Q: What surface does this minibinder cover? Its target is an integral membrane protein from Oceanospirillales.

Target: MKRTRFINLERMRKTTPERNVFRAKPGFRAKPLCLALAGVTLASCSDTEEVVVYRNLHDCKLQNPSLQEQCETAYQEALAKAASAAPKYLSRSDCEDEFGANTCISYRSESNIDWFMPAMAGFLFAKALDRPNYYRTQPMFTSYSYHSPMRGHWTTSDGYRYGSVKDRRVTVDPKAFKPKPKVSKTISRGGFGSKVAAKSSWGGSSSKSGGWGG

Starting binder: QQQKKEERKKRMMQLMQQYQEFFQRQFEQLDDDDFDFGGEGGAEYLMQQYKDFYQSMQKYLNQ

Predicted starting complex, target first:
Amino acid sequence: MKRTRFINLERMRKTTPERNVFRAKPGFRAKPLCLALAGVTLASCSDTEEVVVYRNLHDCKLQNPSLQEQCETAYQEALAKAASAAPKYLSRSDCEDEFGANTCISYRSESNIDWFMPAMAGFLFAKALDRPNYYRTQPMFTSYSYHSPMRGHWTTSDGYRYGSVKDRRVTVDPKAFKPKPKVSKTISRGGFGSKVAAKSSWGGSSSKSGGWGG
Amino acid sequence: QQQKKEERKKRMMQLMQQYQEFFQRQFEQLDDDDFDFGGEGGAEYLMQQYKDFYQSMQKYLNQ
Repeated sequence: MKRTRFINLERMRKTTPERNVFRAKPGFRAKPLCLALAGVTLASCSDTEEVVVYRNLHDCKLQNPSLQEQCETAYQEALAKAASAAPKYLSRSDCEDEFGANTCISYRSESNIDWFMPAMAGFLFAKALDRPNYYRTQPMFTSYSYHSPMRGHWTTSDGYRYGSVKDRRVTVDPKAFKPKPKVSKTISRGGFGSKVAAKSSWGGSSSKSGGWGG
Repeated sequence: QQQKKEERKKRMMQLMQQYQEFFQRQFEQLDDDDFDFGGEGGAEYLMQQYKDFYQSMQKYLNQ
């Protein structure tokens, strides 16, 4: 049966190019940056900061037109850091159970055995306040798995969970930018999400998550 | 140090190949005979990721 053709023809009549301009409705909702409130309360006891997660290099360059080369360098560094520090799995299905269908890539280990890891979903890019002209970057990941505690959240390679992937800005703490150790062994049974949830319920210490990142 | 630079380039070339398989699988999920940039965050987003990745990696390998 010719199911496919029947549908597309009806849509072609609406060739309103604006709908097809591929300009997603990128948050037309006003972002009332919130007159926030210096309100005081809170969380002022922590070393948190608000940073932007860029979904790809084009996004970084678009939002930072004067930082083209810095975006390029950060993107390349983030990709290398992702390959080095992302969790590794022996099978694609184990990786996809953790991160969602079609989110994992093969990775050739140093032992020439194929492992699997999540693809980088975005990256942090933020100026360092204590060093002029230095920009910090780290890869960011997310899960689309319905059972993952990281589903829909920006997550570092060592499993710290932050704000929603629907938000460009996220509040992070110093653990987000800390160097991440190279991963030299695999995990199984969806261990990344489980270990993150158990580990971060209170302590949040990155040294505990390093237990699988050697 | 020449050897270390060559090893980094080799690892990046391997990463490029493995992302190529990833992108092929993603494009197969978009279905079918033609690749289409019609979706708001689907095909267009994926093509932008692919373009950024290969352009940036080629630039890296040429340094």

A: The binder's two helices lie across target helices, a strand and nearby loops, a surface mixing nonpolar and polar side chains. All structures and outcomes here are computed predictions, and real binding may differ.

Q: In the binder's first helix, F22 touches target T103, I105 and A119. In its second, Y45 touches target R55, while E44 has no partner. Does F22L, E44A, Y45F retain, exceed or fall short of the starting binding?

A: It is predicted to retain it, so the start remains the running best. The binder shifts, L22 trades target A119 for N102, and F45 loses its contact.

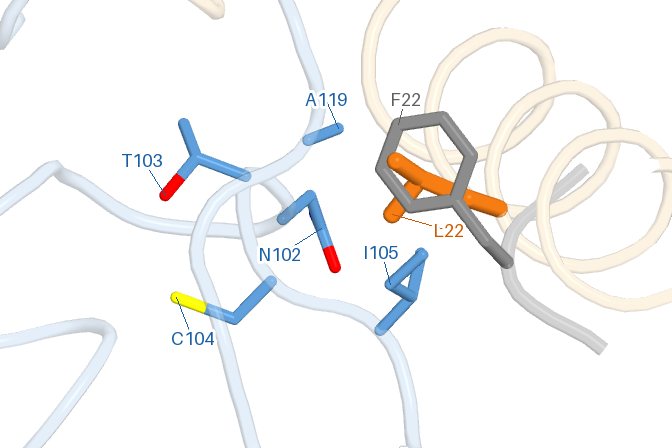
F22L beside target N102, T103, I105 and A119, with the old side chain gray, the new one orange and target residues blue. Dashes in these pictures mark polar contacts in a single prediction; only those that persist from model to model count as bonds in the text.

Q: Suppose F22L comes with G41E, at a loop position without target contacts. Which way does binding move?

A: Upward in the prediction, making this the running best. L22 makes the same trade, while binder Q18 and R25 gain hydrogen bonds to the target backbone at S106 and C104. E41 finds no partner, so contacts don't explain its role.

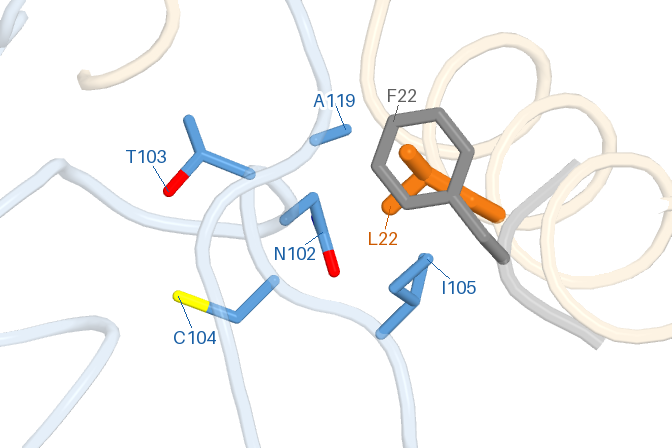
F22L with target N102 through I105 and A119.

Q: Would R8Q, R11M and S56G be a step backward? Neither first-helix arginine has a steady contact, but second-helix S56 hydrogen-bonds to target E72 and Q76 and touches Y75.

A: Yes, predicted binding worsens. M11 reaches target A80, but G56 only grazes target L57. Losing serine's hydroxyl, and putting flexible glycine in a helix, probably outweighs the new contact.

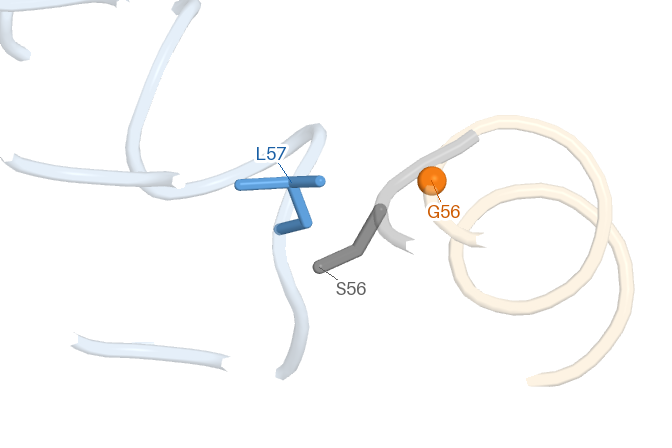
S56G near target L57, with the old binder overlaid on the new pose.

Q: In the binder's second helix, D52 hydrogen-bonds to the backbone of target L57 and H58, Q55 is free, and Y60 rests on target Q76. How does D52S, Q55N, Y60N compare with the running best?

A: It is expected to fall short. S52 keeps only the hydrogen bond to target H58, and N60 replaces packing with a hydrogen bond to target Q76. The lost carboxylate or the lost ring could be responsible.

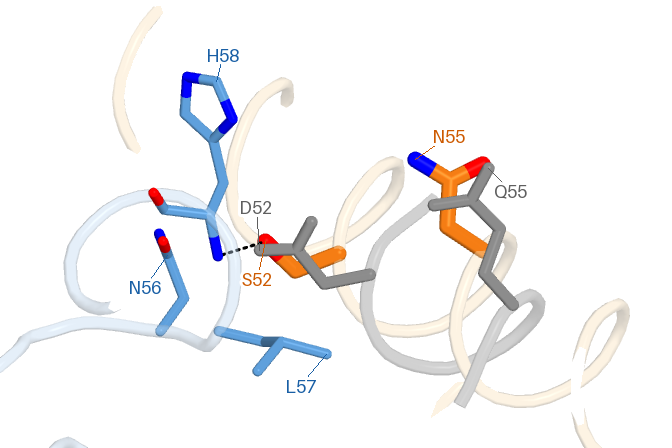
D52S and Q55N with target N56, L57 and H58.

Q: If the running best acquires Y45R and Y60D, replacing tyrosines against target R55 and Q76, where does binding go?

A: Sharply downward, by prediction, and the binder can no longer be placed reliably. Arginine may repel target R55, and both rings are gone, but neither edit can be singled out.

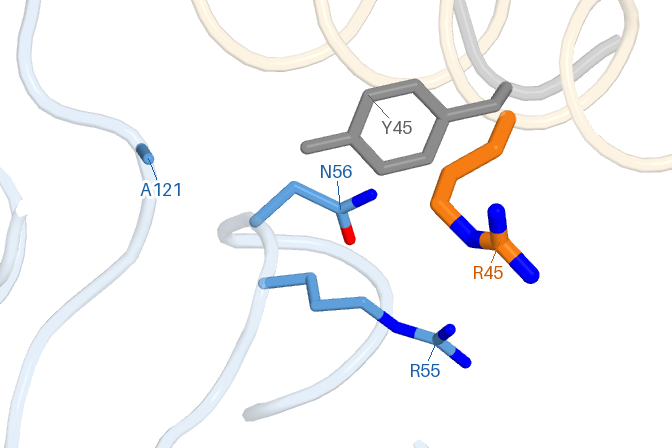
Y45R overlaid on the earlier pose, near target R55, N56 and A121.

Q: Would R11M, D33E and G38E be a setback? Binder R11 and loop residue D33 lack steady contacts, and G38, also in the loop, brushes target Y144.

A: No, a predicted step forward, and the new running best. M11 lies against target A80, A83 and Y107, and binder Q14 gains contacts with target Y107 and R108. Methionine plausibly suits this nonpolar patch better than charged arginine, though the glutamates could contribute without touching.

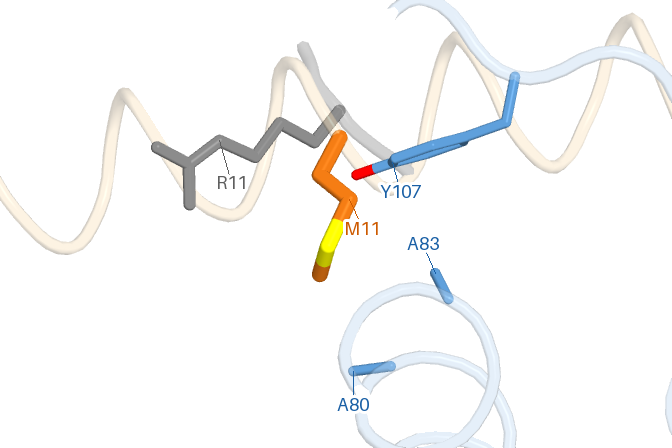
R11M with target A80, A83 and Y107.

Q: Binder Y45 now only skims target R55 and N56, while first-helix M16 and loop F35 have no partners. Does M16E, F35S, Y45F match, exceed or trail the running best?

A: It exceeds it in modelled binding and takes its place. The binder shifts, F45 settles against target R55, and binder R8 reaches target A80. Y45F also appears in an earlier neutral mutant, so it cannot simply take the credit.

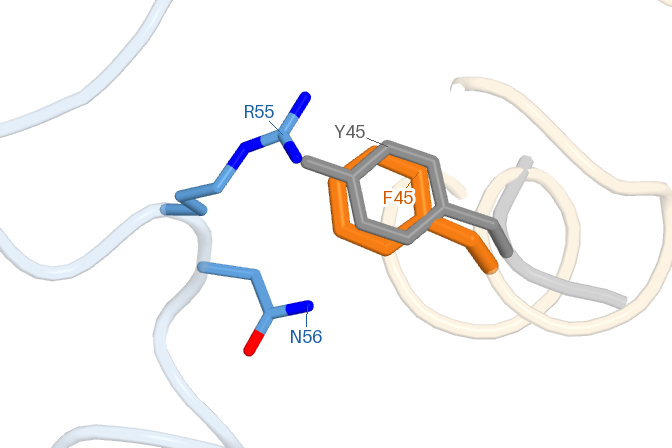
Y45F near target R55 and N56, with the old binder overlaid on the new pose.

Q: Which way would L30V with S56G move binding? First-helix L30 grazes target R5, and binder S56 still bonds to target E72 and Q76.

A: Far downward, the prediction says. The pose changes and neither new residue holds a contact. The missing serine hydrogen bonds are again a likely cause.

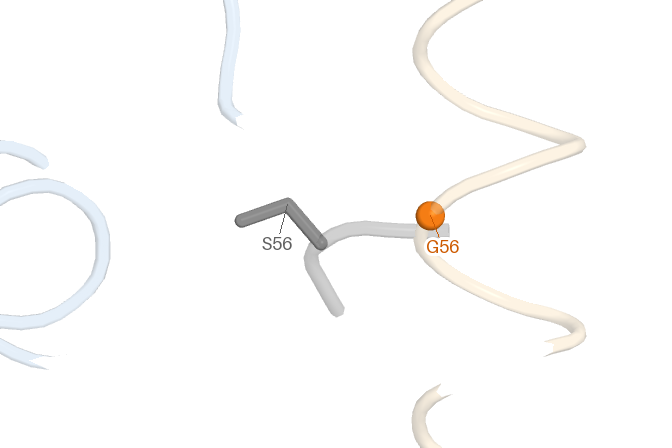
S56G, with the old binder overlaid on the new pose and no target residue close enough to draw.

Q: Would Y19M and K59Q be a step backward? First-helix Y19 sits against target L79, I105 and A119 and hydrogen-bonds to the M120 backbone. Second-helix K59 touches target E72.

A: Yes, a large predicted one, with no dependable placement of the binder. Methionine has neither tyrosine's broad ring nor its hydroxyl, which may explain it, although K59Q could share the blame.

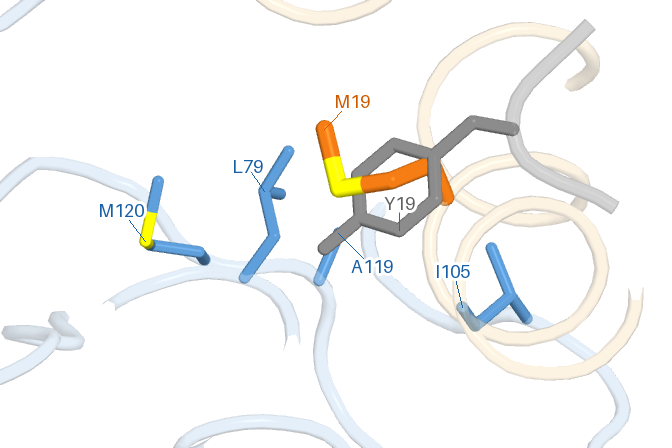
Y19M overlaid on the earlier pose, with target L79, I105, A119 and M120.

Q: In the binder's first helix, K4 is free and Q18 touches target I105 and S106. Does K4E with Q18S retain, exceed or fall short of the running best's binding?

A: It retains it, as computed, and is not carried forward. S18 hydrogen-bonds to both the side chain and backbone of target S106, while binder R25 swaps its bond to target C104 for others, including a salt bridge to target E96. These changes may balance out.

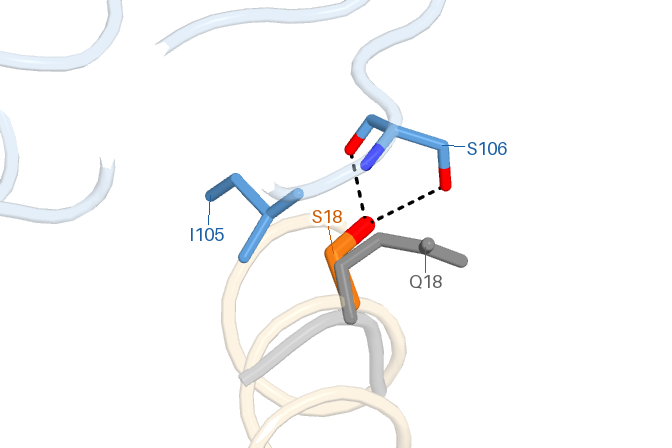
Q18S with target I105 and S106.

Q: Imagine E7K, R8Q and F37E. Binder R8 touches target A80, while its neighbor E7 and loop F37 have no steady contacts. Where does binding move?

A: Probably nowhere; the prediction is flat and the running best stays. Q8 only brushes target A80, and binder K59 gains a salt bridge to target E72. The arginine's contact seems dispensable.

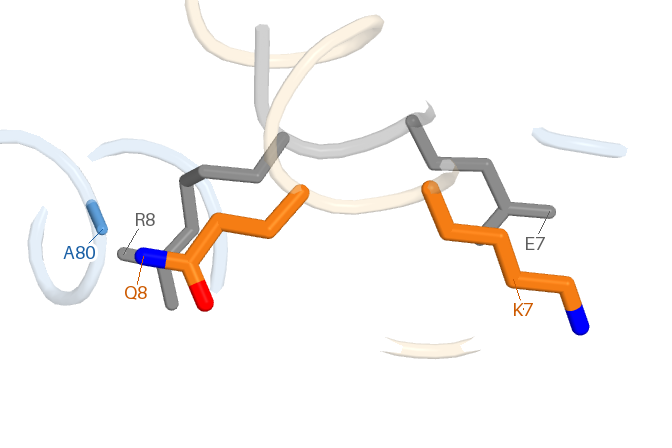
R8Q and E7K near target A80.

Q: Would M11R and E41G set the binder back? M11 covers target A80, A83 and Y107, and binder E41 has no partner.

A: Yes, expected binding weakens. R11 keeps only target Y107, and binder Q14 loses target Y107 and R108. This fits a nonpolar preference at position 11, though the loop edit may also matter.

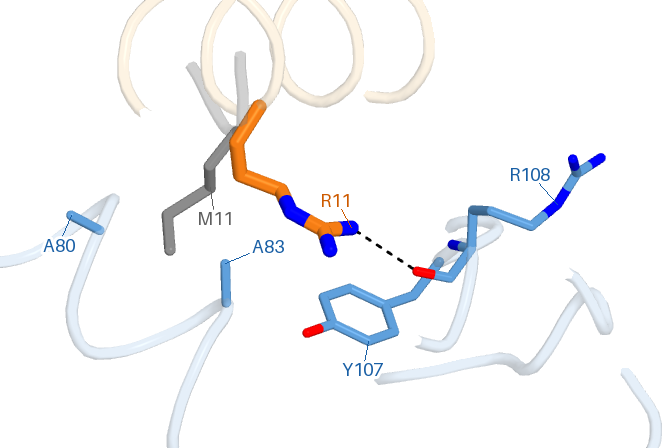
M11R with target A80, A83, Y107 and R108.

Q: How does Q18S, D31N, S56G compare with the running best? Binder Q18 touches target I105 and S106, first-helix D31 grazes target I7, and binder S56 bonds to target E72 and Q76.

A: It is predicted to fall far short. S18 bonds to the target S106 backbone, N31 has no contact, and G56 keeps only its backbone hydrogen bond to target Q76. Since Q18S is tolerated elsewhere, S56G is the likeliest cause.

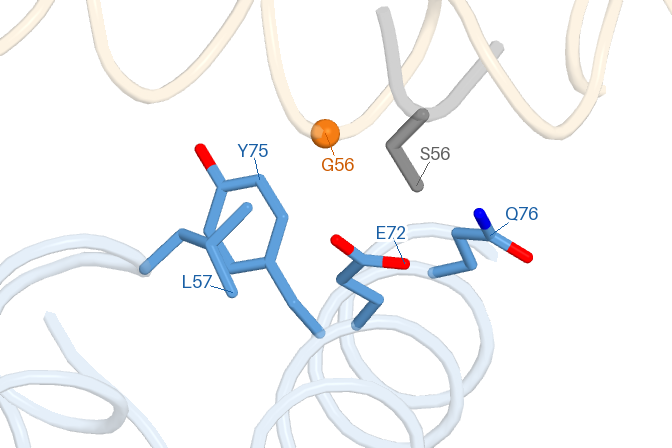
S56G with target L57, E72, Y75 and Q76.

Q: In the binder's first helix, M12 touches target Q76 and A80, and F27 touches target I7. Binder F45 meets target R55. Which direction does binding take with M12S, F27Y and F45S?

A: Steeply downward in the prediction. All three positions lose their contacts, and binder M11 and Q14 leave target Y107. The serines are probably too small and polar to replace that packing, and tyrosine's hydroxyl may not suit target I7, but these effects can't be separated.

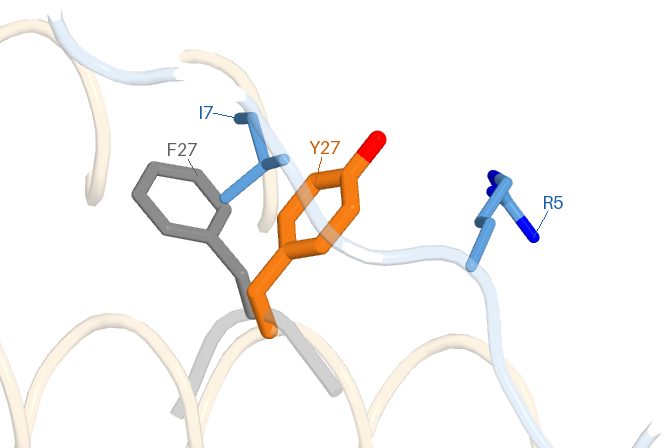
F27Y near target R5 and I7, with the old binder overlaid on the new pose.

Q: Would Q18S with L46I be a step backward? Q18 lies on target I105 and S106, and second-helix L46 has no steady contact.

A: No, the prediction is more like standing still, so neither edit is kept. S18 again hydrogen-bonds to target S106, perhaps only making up for glutamine's lost packing there.

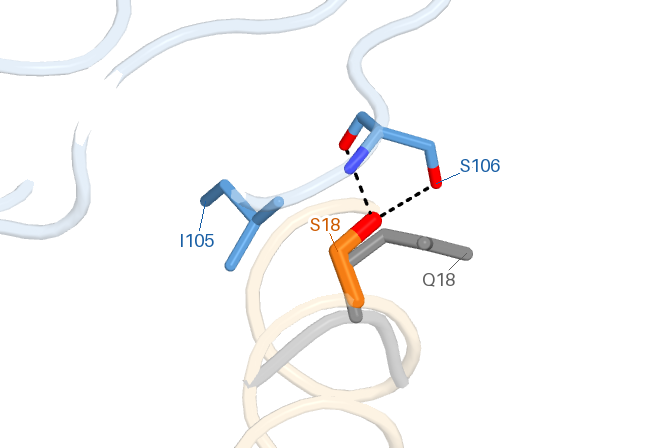
Q18S beside target I105 and S106.

Q: Does R8Q with Q18S match, exceed or trail the running best? The old residues touch target A80 and the target's I105 and S106, respectively.

A: It matches it in predicted binding and does not replace it. Q8 still touches target A80 and S18 bonds to target S106, while binder M11 loses target Y107. Both edited positions appear to accept another polar residue.

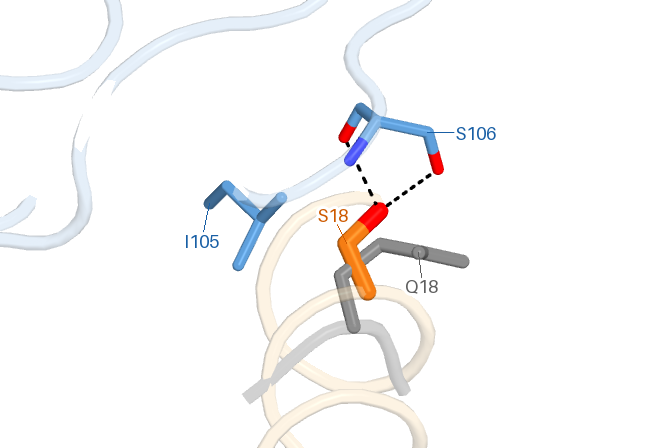
Q18S and target residues I105 and S106.

Q: Suppose the binder acquires E28N and D34S. First-helix E28 is free, and loop D34 skims target R5. Which way does binding move?

A: It is expected to stay flat, leaving the running best unchanged. The pose shifts and neither new residue has a steady contact, suggesting these two acids add little.

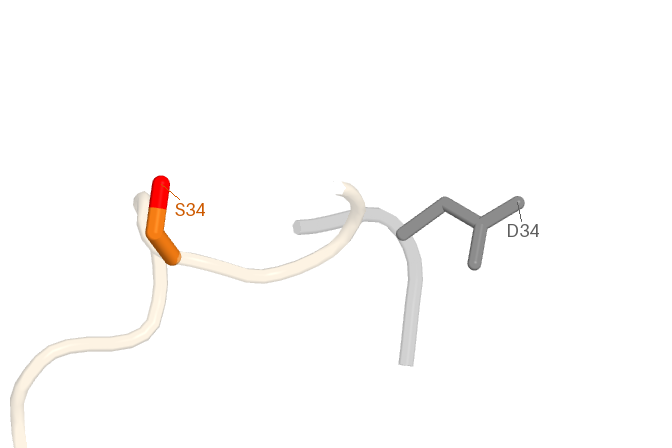
D34S, with the old binder overlaid on the new pose and no target residue close enough to draw.

Q: Which design is best overall?

A: The mutant carrying R11M, M16E, F22L, D33E, F35S, G38E, G41E and Y45F. It has a confidently modelled interface and is predicted to be far better than the start.

Its sequence: QQQKKEERKKMMMQLEQQYQELFQRQFEQLDDEDSDFEGEEGAEFLMQQYKDFYQSMQKYLNQ

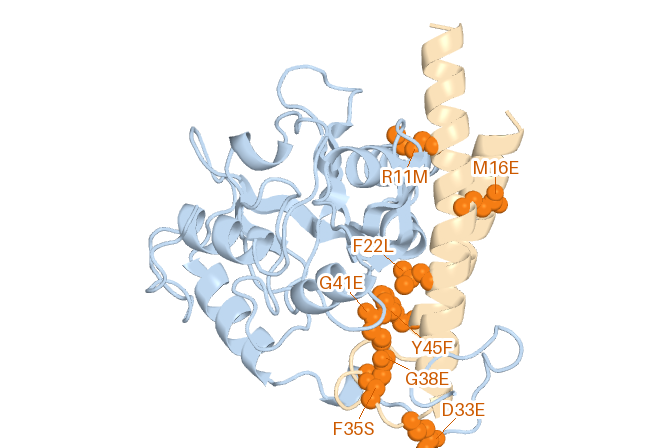
The whole final complex, target pale blue and binder pale orange, with side chains that differ from the start as orange spheres.

Q: What does this target want from a binder?

A: Edits come in groups, so individual roles are inferred. Along the first helix, the predictions favor nonpolar packing: methionines at 11 and 12 around target A80, leucine at 15 against target L79, A83 and Y107, and tyrosine at 19, packing while bonding to the target M120 backbone. Leucine serves at 22, and phenylalanine at 27.

On the second helix, they favor an aromatic ring at 45 against target R55, aspartate at 52 for the backbone of target L57 and H58, serine at 56 for target E72 and Q76, and tyrosine at 60. Positions 8 and 18 tolerate polar swaps, and added loop glutamates accompany gains without making contacts.

The predictions most consistently disfavor glycine at 56. They also argue against arginine at 11, and against replacing the methionine at 12 or the interface rings with small or charged residues.